The target is a carboxypeptidase regulatory-like domain-containing protein from Bacteroidota.

Target sequence: MPFISCSVDSKPESNCYSQTNPPRNNQKVSIEQGLWGDVWFWSGDFMPVGRGTICQVKREVYVYELTTNADVEQIGFTPFYSAINTNLVAMVESDSDGFFQVELEPGDYSLFVKEDGKFYSNFHSSTAIFPVTINSNQVSEVRFDVTYKATF

Starting minibinder sequence: MEEMKKEVERLYEESFEIYLKYKEYLGVLPGIISQFYIILEAFKKIDKKMSPEKREKLVKEALEAMKKIYKVLKKWEKYIKEMLSQ

Co-folded model of the target and the binder:
């Protein structure tokens, strides 16, 4: 493999990035209504000038009907959940670039990934867990950050 | 237990104040505001029907979670102040 193993300067071999964010995958969107996003796994120390990395990762992404904290079995005071008691609408897996997309009807939804055998969602608004609104003939964009192995 | 609950609330208020003051510089901390809601919603579920031992354990866990967020925000506050004082 004499020439194709080395990326030109800006691309890490393992889809992990030190001190910069991974590129967004908006060019891969091929649906006309629903949701697309990138799943990023953060690890290491992100204190300014740290050696933390952000990796594009494959994860199972679960789309539920809009879910509040009352609708879940939360594990302690963490963003991990053992059960989601609203209705599952869709499940997709992000690809090796961390990219996912899913067609959805207009409405309000909540996002989780499966992480370490549990449901995980790092985003919580004042009213709901990772709320996403889907509008007719539009594609909503999210960034799904998995940060439990990172220190800041 | 009531002292620990007051400390949780105190740390929440102080941490949130730091977040609001410096939020334009905290973009590197994904989900920091979400952590406040995650802790507070779980804290609201602590119920008098639980045993006193279970309630105290959960209040201790909430306090430790809030302390972690507070420490992160205090570190970044110091860094941001130093950066801005140049």
């Amino acid at each position: 493999m004499p020439f194709i193993s080395c990326s030109v300067d800006s691309k890490p071999e393992s889809n992990c990035y030190s001190q910069t964010n991974p590129p967004r995958n908006n060019q891969k969107v091929s649906i006309e209504q629903g949701l697309w996003g990138d799943v990023w796994f953060w690890s290491g120390d992100f204190m300014p000038v740290g050696r933390g990395t952000i990796c594009q990762v494959k994860r199972e992404v679960y789309v539920y009907e809009l879910t509040t904290n009352a609708d879940v079995e939360q594990i302690g005071f963490t963003p991990f959940y053992s059960a989601i008691n609203t209705n599952l609408v869709a499940m997709v897996e992000s690809d090796s670039d961390g990219f996912f997309q899913v067609e959805l009807e207009p409405g309000d939804y909540s996002l989780f990934v499966k992480e370490d055998g549990k449901f995980y969602s790092n985003f919580h608004s004042s009213t709901a867990i990772f709320p996403v609104t889907i509008n007719s003939n539009q594609v909503s964009e999210v960034r799904f950050d998995v940060t439990y192995k990172a220190t800041f | 237990m009531e002292e620990m609950k007051k400390e949780v609330e105190r740390l929440y208020e102080e941490s949130f104040e730091i977040y609001l003051k410096y939020k334009e510089y905290l973009g590197v901390l994904p989900g920091i505001i979400s952590q406040f809601y995650i802790i507070l919603e779980a804290f609201k579920k602590i119920d008098k029907k639980m045993s006193p031992e279970k309630r105290e354990k959960l209040v201790k866990e909430a306090l430790e979670a809030m302390k972690k967020i507070y420490k992160v925000l205090k570190k970044w506050e110091k860094y941001i102040k130093e950066m801005l004082s140049q």

All structures and binding effects described here are computed predictions, not laboratory measurements.

What happens when the binder's leucine 29 changes to methionine, isoleucine 38 to leucine and tryptophan 76 to glutamate?

Result: The variant ranks far worse than the starting design, which remains the baseline. It has no reliable modelled placement. Originally, the binder's loop residue Leu29 meets target Phe152, its Ile38 lies against target Thr78, Pro79 and His124, and its Trp76 covers target Met47 and Pro48. Any of these could be the costly loss.

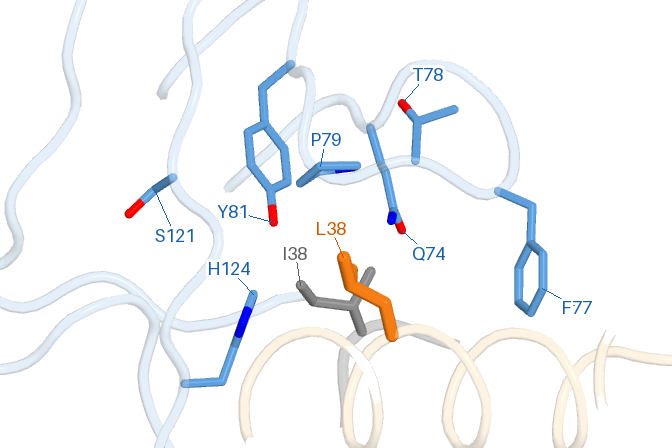
Isoleucine 38 to leucine near target Thr78, Pro79 and His124, with the old side chain gray, the new one orange and target residues blue. Dashes in these pictures mark polar contacts in a single prediction; the text follows the consensus of the predictions, so the two can differ.

How does glutamate 41 to tyrosine, in the binder's second helix, compare?

Result: It is a poorer predicted binder. Tyrosine keeps the contact with target Asn69 and adds a hydrogen bond to the backbone of target Ser126. However, binder Lys45 loses a hydrogen bond to Asn69, which may outweigh the gain.

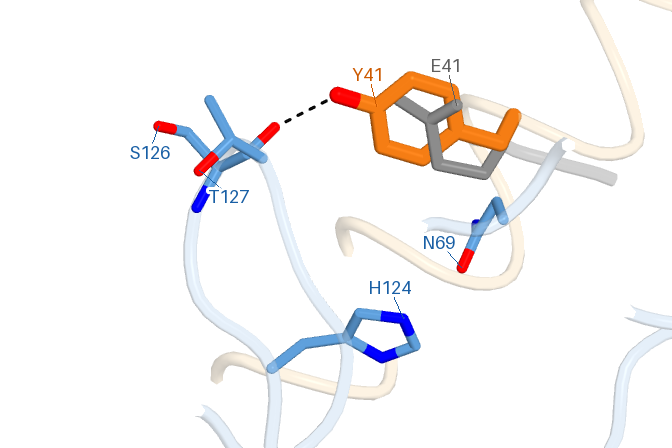
Glutamate 41 to tyrosine beside target Asn69, His124 and Ser126.

What does lysine 75 to arginine do in the binder's third helix?

Result: The ranking is essentially unchanged, and the baseline stays. Both long, positive side chains rest against target Met47 and hydrogen-bond to the backbone of target Phe152, so they appear interchangeable.

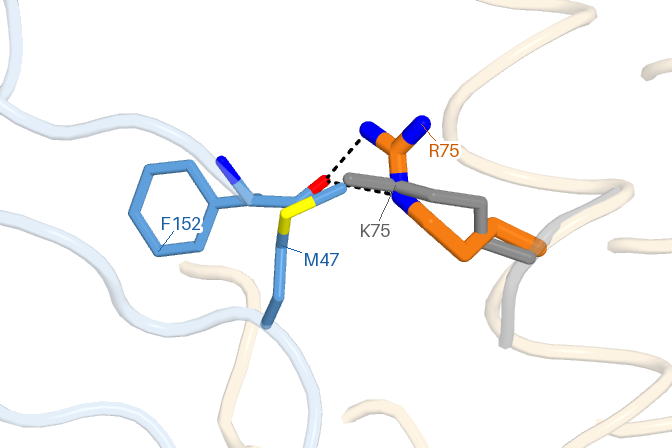
Lysine 75 to arginine with target Met47 and Phe152.

What about glutamine 35 to glutamate, glutamate 41 to tyrosine and alanine 42 to methionine, all in the second helix?

Result: This variant is far inferior by the score, and the model cannot place it with confidence. Glutamate adds charge where the binder grazes target Pro79 and Asn122, while methionine adds bulk against target Phe77. Tyr41 alone does less harm, so the other mutations probably contribute.

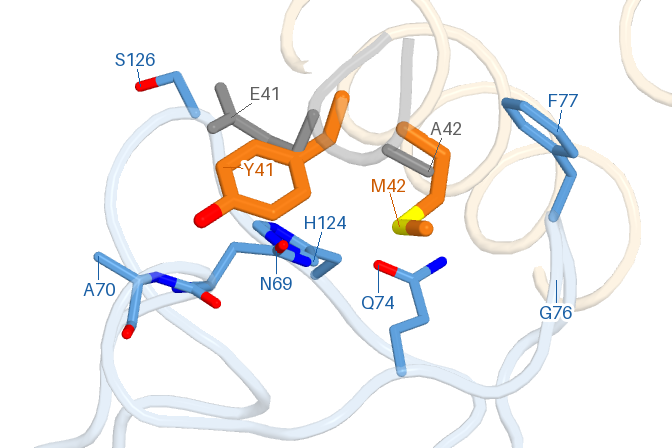
Glutamate 41 to tyrosine and alanine 42 to methionine, laid onto the baseline's pose near target Asn69, Gln74 and Phe77.

How does the binder respond to tryptophan 76 to valine, in its third helix?

Result: The mutation is predicted to weaken binding greatly, and no dependable pose emerges. Tryptophan lies against target Met47 and Pro48 and hydrogen-bonds to the backbone of target Phe152. Valine is hydrophobic too, but lacks both the broad ring and its hydrogen-bond donor.

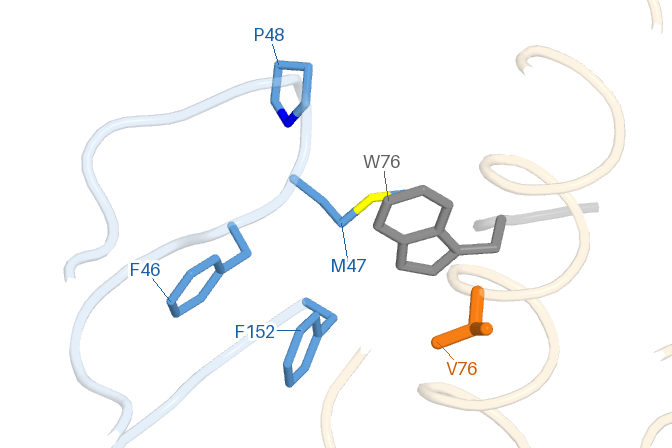
Tryptophan 76 to valine beside target Met47, Pro48 and Phe152.

What follows from proline 30 to arginine, isoleucine 38 to valine and isoleucine 39 to arginine?

Result: The variant ranks far worse, with its placement unresolved. The binder's loop residue Pro30 normally nestles against target Trp42, Asp145 and Phe152, and its Ile39 touches target Phe77. Long, charged arginines may suit neither largely aromatic site, and valine trims the side chain facing target Pro79. These effects cannot be separated.

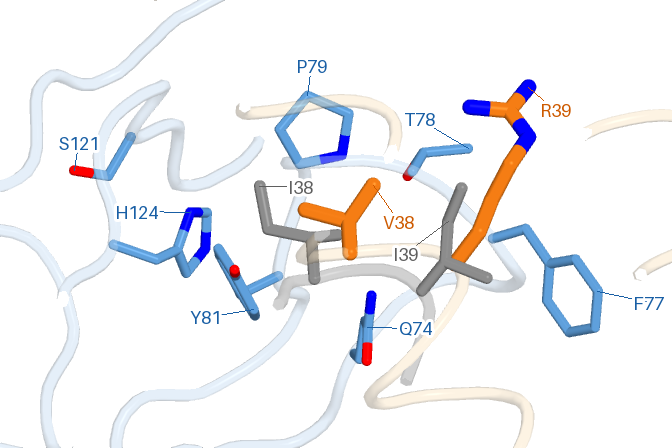
Isoleucine 38 to valine and isoleucine 39 to arginine near target Phe77, Pro79 and His124.

Does leucine 58 to methionine, in the third helix, make a difference?

Result: The variant ranks about level with the baseline and is not adopted. Leucine leans on target Phe77, whereas methionine only brushes it, suggesting that this contact contributes little.

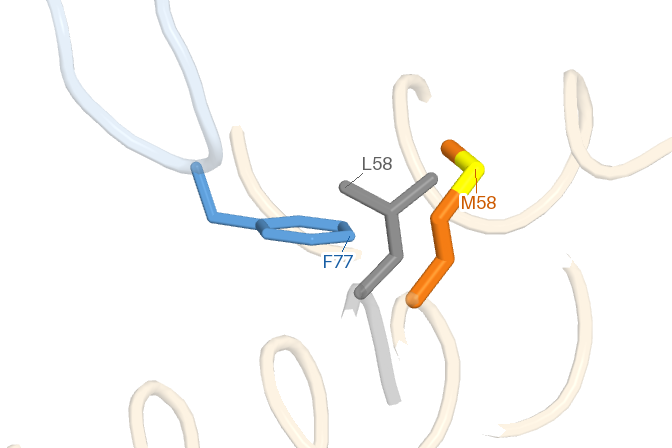
Leucine 58 to methionine next to target Phe77.

How do leucine 29 to valine, phenylalanine 43 to tyrosine and alanine 62 to glycine fare together?

Result: The variant is a better predicted binder and becomes the baseline. In the binder's loop, Val29 keeps the contact with target Phe152. Around target Phe77, binder Tyr43 makes firm contact where phenylalanine hardly reached, while binder Gly62 largely gives up alanine's contact. Removing that methyl group may let the rings settle together, but no mutation can be credited alone.

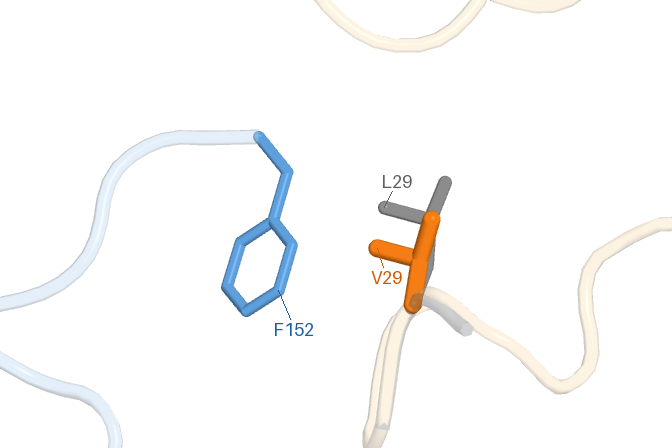
Leucine 29 to valine against target Phe152.

What is the effect of proline 30 to alanine, tyrosine 37 to tryptophan and isoleucine 46 to lysine?

Result: Predicted binding weakens sharply, leaving no trustworthy pose. Alanine removes the proline ring from beside target Trp42. Tryptophan enlarges a side chain already lying along target His124, Ser125 and Ser126, and lysine puts charge at the fringe of target Phe77. Which matters most is unclear.

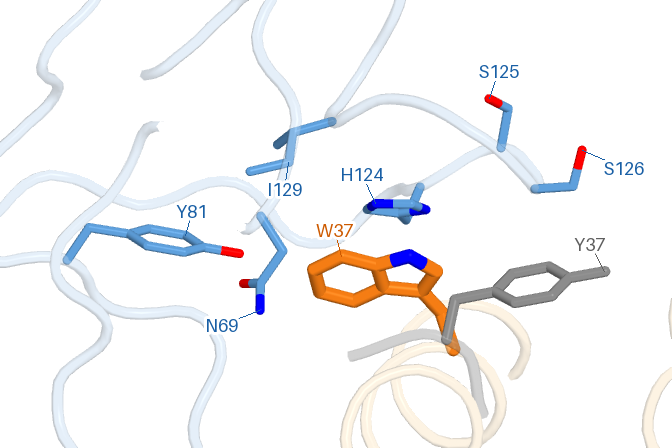
Tyrosine 37 to tryptophan alongside target His124, Ser125 and Ser126.

What happens with tryptophan 76 to methionine?

Result: It ranks far below the baseline, and its position on the target is uncertain. Methionine is longer and more flexible than valine, yet it also offers no flat ring for target Met47 and Pro48 and no side-chain donor for the backbone of target Phe152. Hydrophobicity alone seems insufficient.

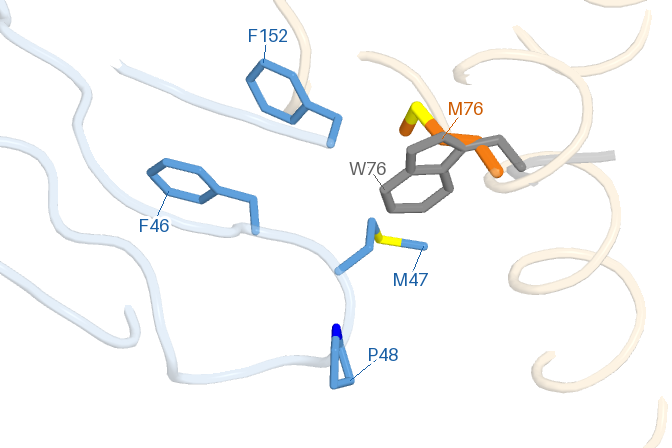
Tryptophan 76 to methionine near target Met47, Pro48 and Phe152.

And leucine 58 to glutamine?

Result: Predicted binding is about the same, so leucine stays. Polar glutamine, like methionine, only skims target Phe77, supporting the idea that this binder position is peripheral.

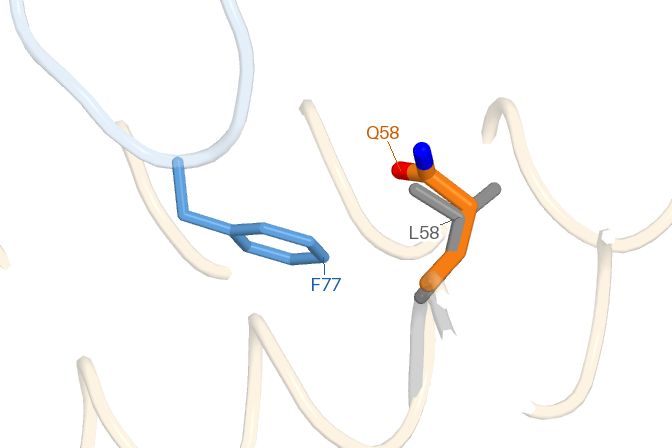
Leucine 58 to glutamine beside target Phe77.

Where do proline 30 to phenylalanine, glutamate 41 to tyrosine and alanine 42 to leucine leave the design?

Result: It is a much poorer predicted binder, with no convincing docked arrangement. Each mutation enlarges a binder residue already touching the target: position 30 at Trp42 and Phe152, position 41 at Asn69 and position 42 at Phe77. Crowding is plausible, though its source is not isolated.

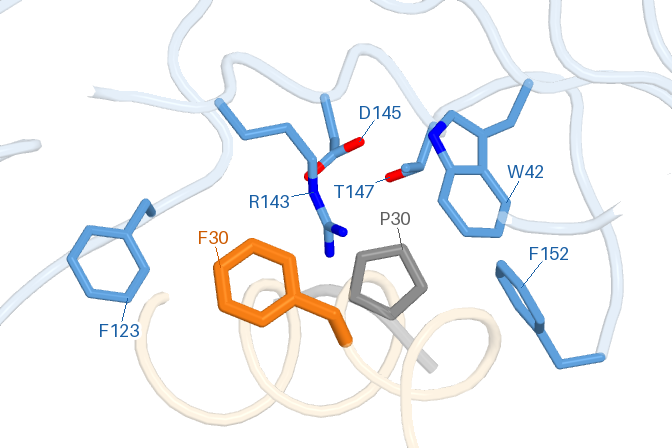
Proline 30 to phenylalanine among target Trp42, Asp145 and Phe152.

What does alanine 42 to proline do in the second helix?

Result: This variant is superior by the score and becomes the baseline. Proline keeps the contact with target Phe77 and also reaches target Gln74. Binder Ala65 now meets Phe77 too, although binder Lys45 loses its hydrogen bond to the backbone of target Val72. Proline often disrupts helices, but here its compact ring, perhaps with a small local bend, may improve the fit.

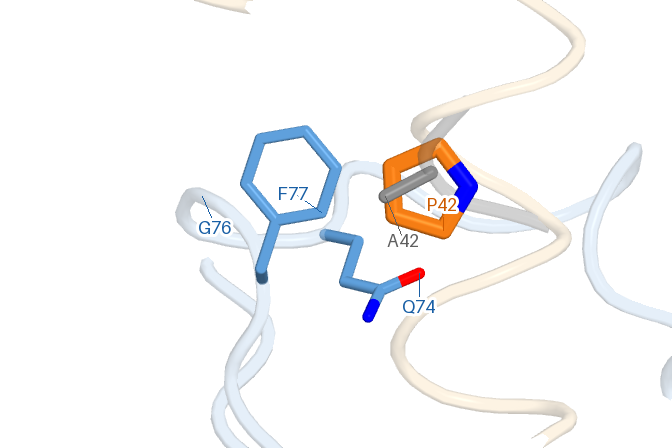
Alanine 42 to proline near target Gln74, Gly76 and Phe77.

How does the combination of valine 28 to glutamate, serine 34 to leucine and alanine 65 to valine perform?

Result: It ranks much worse. The binder's Glu28 loses valine's contact with target Thr20, and its Leu34 still touches target Phe123 but loses serine's hydrogen bond to the backbone of target His124. Its Val65 stays against target Phe77. Hydrogen bonds to target Asn122 and Asn69 also disappear, and extra contacts with Phe77 apparently do not compensate.

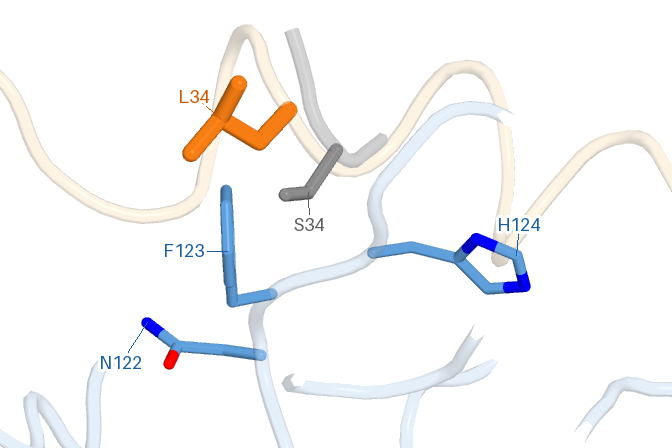
Serine 34 to leucine beside target Asn122, Phe123 and His124.

What comes of glutamate 41 to arginine?

Result: The mutation is predicted to weaken binding. Arginine adds hydrogen bonds to target Asn69 and His124 and to the backbone of target Ser125 and Ser126. Yet binder Pro30 loses its backbone hydrogen bond to target Asn122, and binder Lys45 loses one to Asn69, as it does with Tyr41. Glutamate may help hold that lysine in place, one helical turn away.

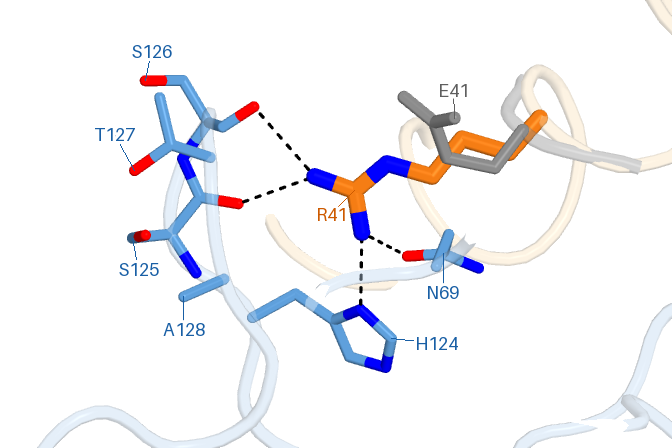
Glutamate 41 to arginine with target Asn69, His124, Ser125 and Ser126.

What about valine 29 to phenylalanine, tyrosine 37 to serine and lysine 45 to glutamine?

Result: The variant is far inferior by the score and cannot be positioned reliably. Phenylalanine adds bulk at target Phe152, serine removes the ring covering target His124 to Ser126, and glutamine replaces the lysine that hydrogen-bonds to target Asn69. Any of them could be responsible.

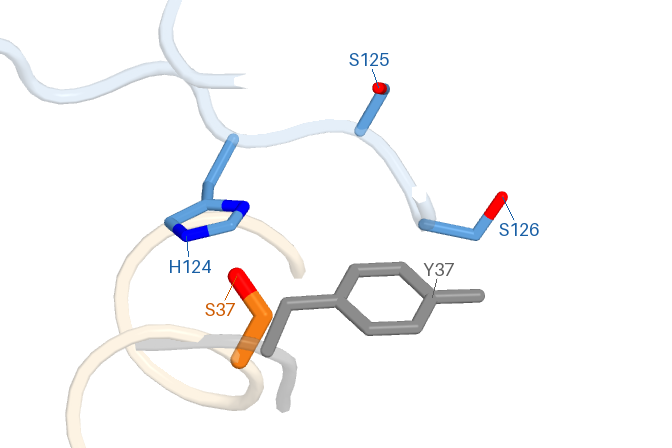
Tyrosine 37 to serine, laid onto the baseline's pose beside target His124, Ser125 and Ser126.

How does proline 30 to serine affect the design?

Result: It ranks far worse, and the model finds no settled pose. Small, polar serine probably cannot reproduce proline's fit against target Trp42, Asp145 and Phe152. It may also loosen the binder loop whose backbone hydrogen-bonds to target Asn122. This single mutation suggests that losing Pro30 could by itself account for the earlier variants that replace it.

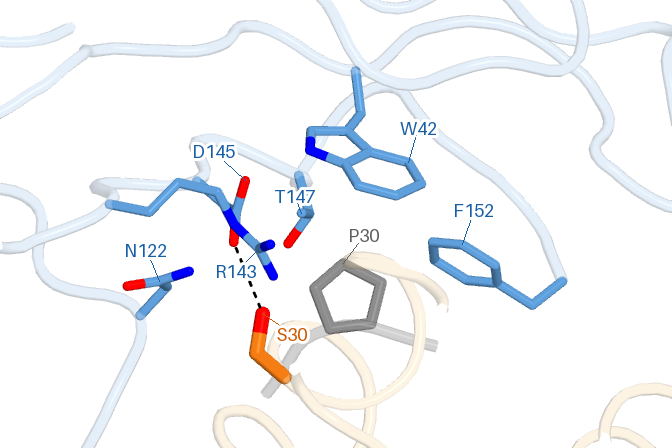
Proline 30 to serine near target Trp42, Asn122, Asp145 and Phe152.

The best design carries leucine 29 to valine, alanine 42 to proline, phenylalanine 43 to tyrosine and alanine 62 to glycine. It ranks far better than the starting design, and its interface is modelled with confidence.

Final sequence: MEEMKKEVERLYEESFEIYLKYKEYLGVVPGIISQFYIILEPYKKIDKKMSPEKREKLVKEGLEAMKKIYKVLKKWEKYIKEMLSQ

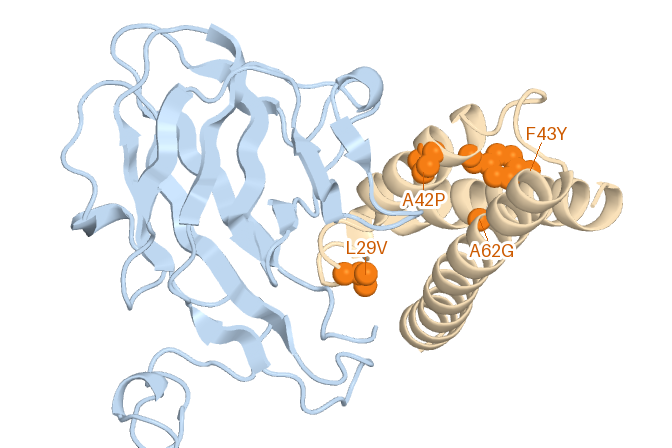
The final complex, with the target pale blue, the binder pale orange and side chains that differ from the start as orange spheres.

The predictions favor a binder with a rigid proline at position 30 against target Trp42 and Phe152, and a tryptophan at 76 that covers target Met47 and Pro48 while hydrogen-bonding to the Phe152 backbone. Around target Phe77, they favor compact Pro42 in the binder, with Tyr43 and Gly62 supported only in combination with Val29.

The binder's Ser34, Tyr37 and Ile38 fit around target His124, and its Lys45 hydrogen-bonds to target Asn69. These look worth keeping, although each is changed only alongside other mutations. Binder position 75 accepts lysine or arginine, and position 58 tolerates methionine or glutamine.

The predictions argue against replacing the binder's Pro30 or Trp76, against tyrosine or arginine in place of its Glu41 and, more tentatively, against long side chains at its position 42. New hydrogen bonds appear to offer little when they displace existing ones.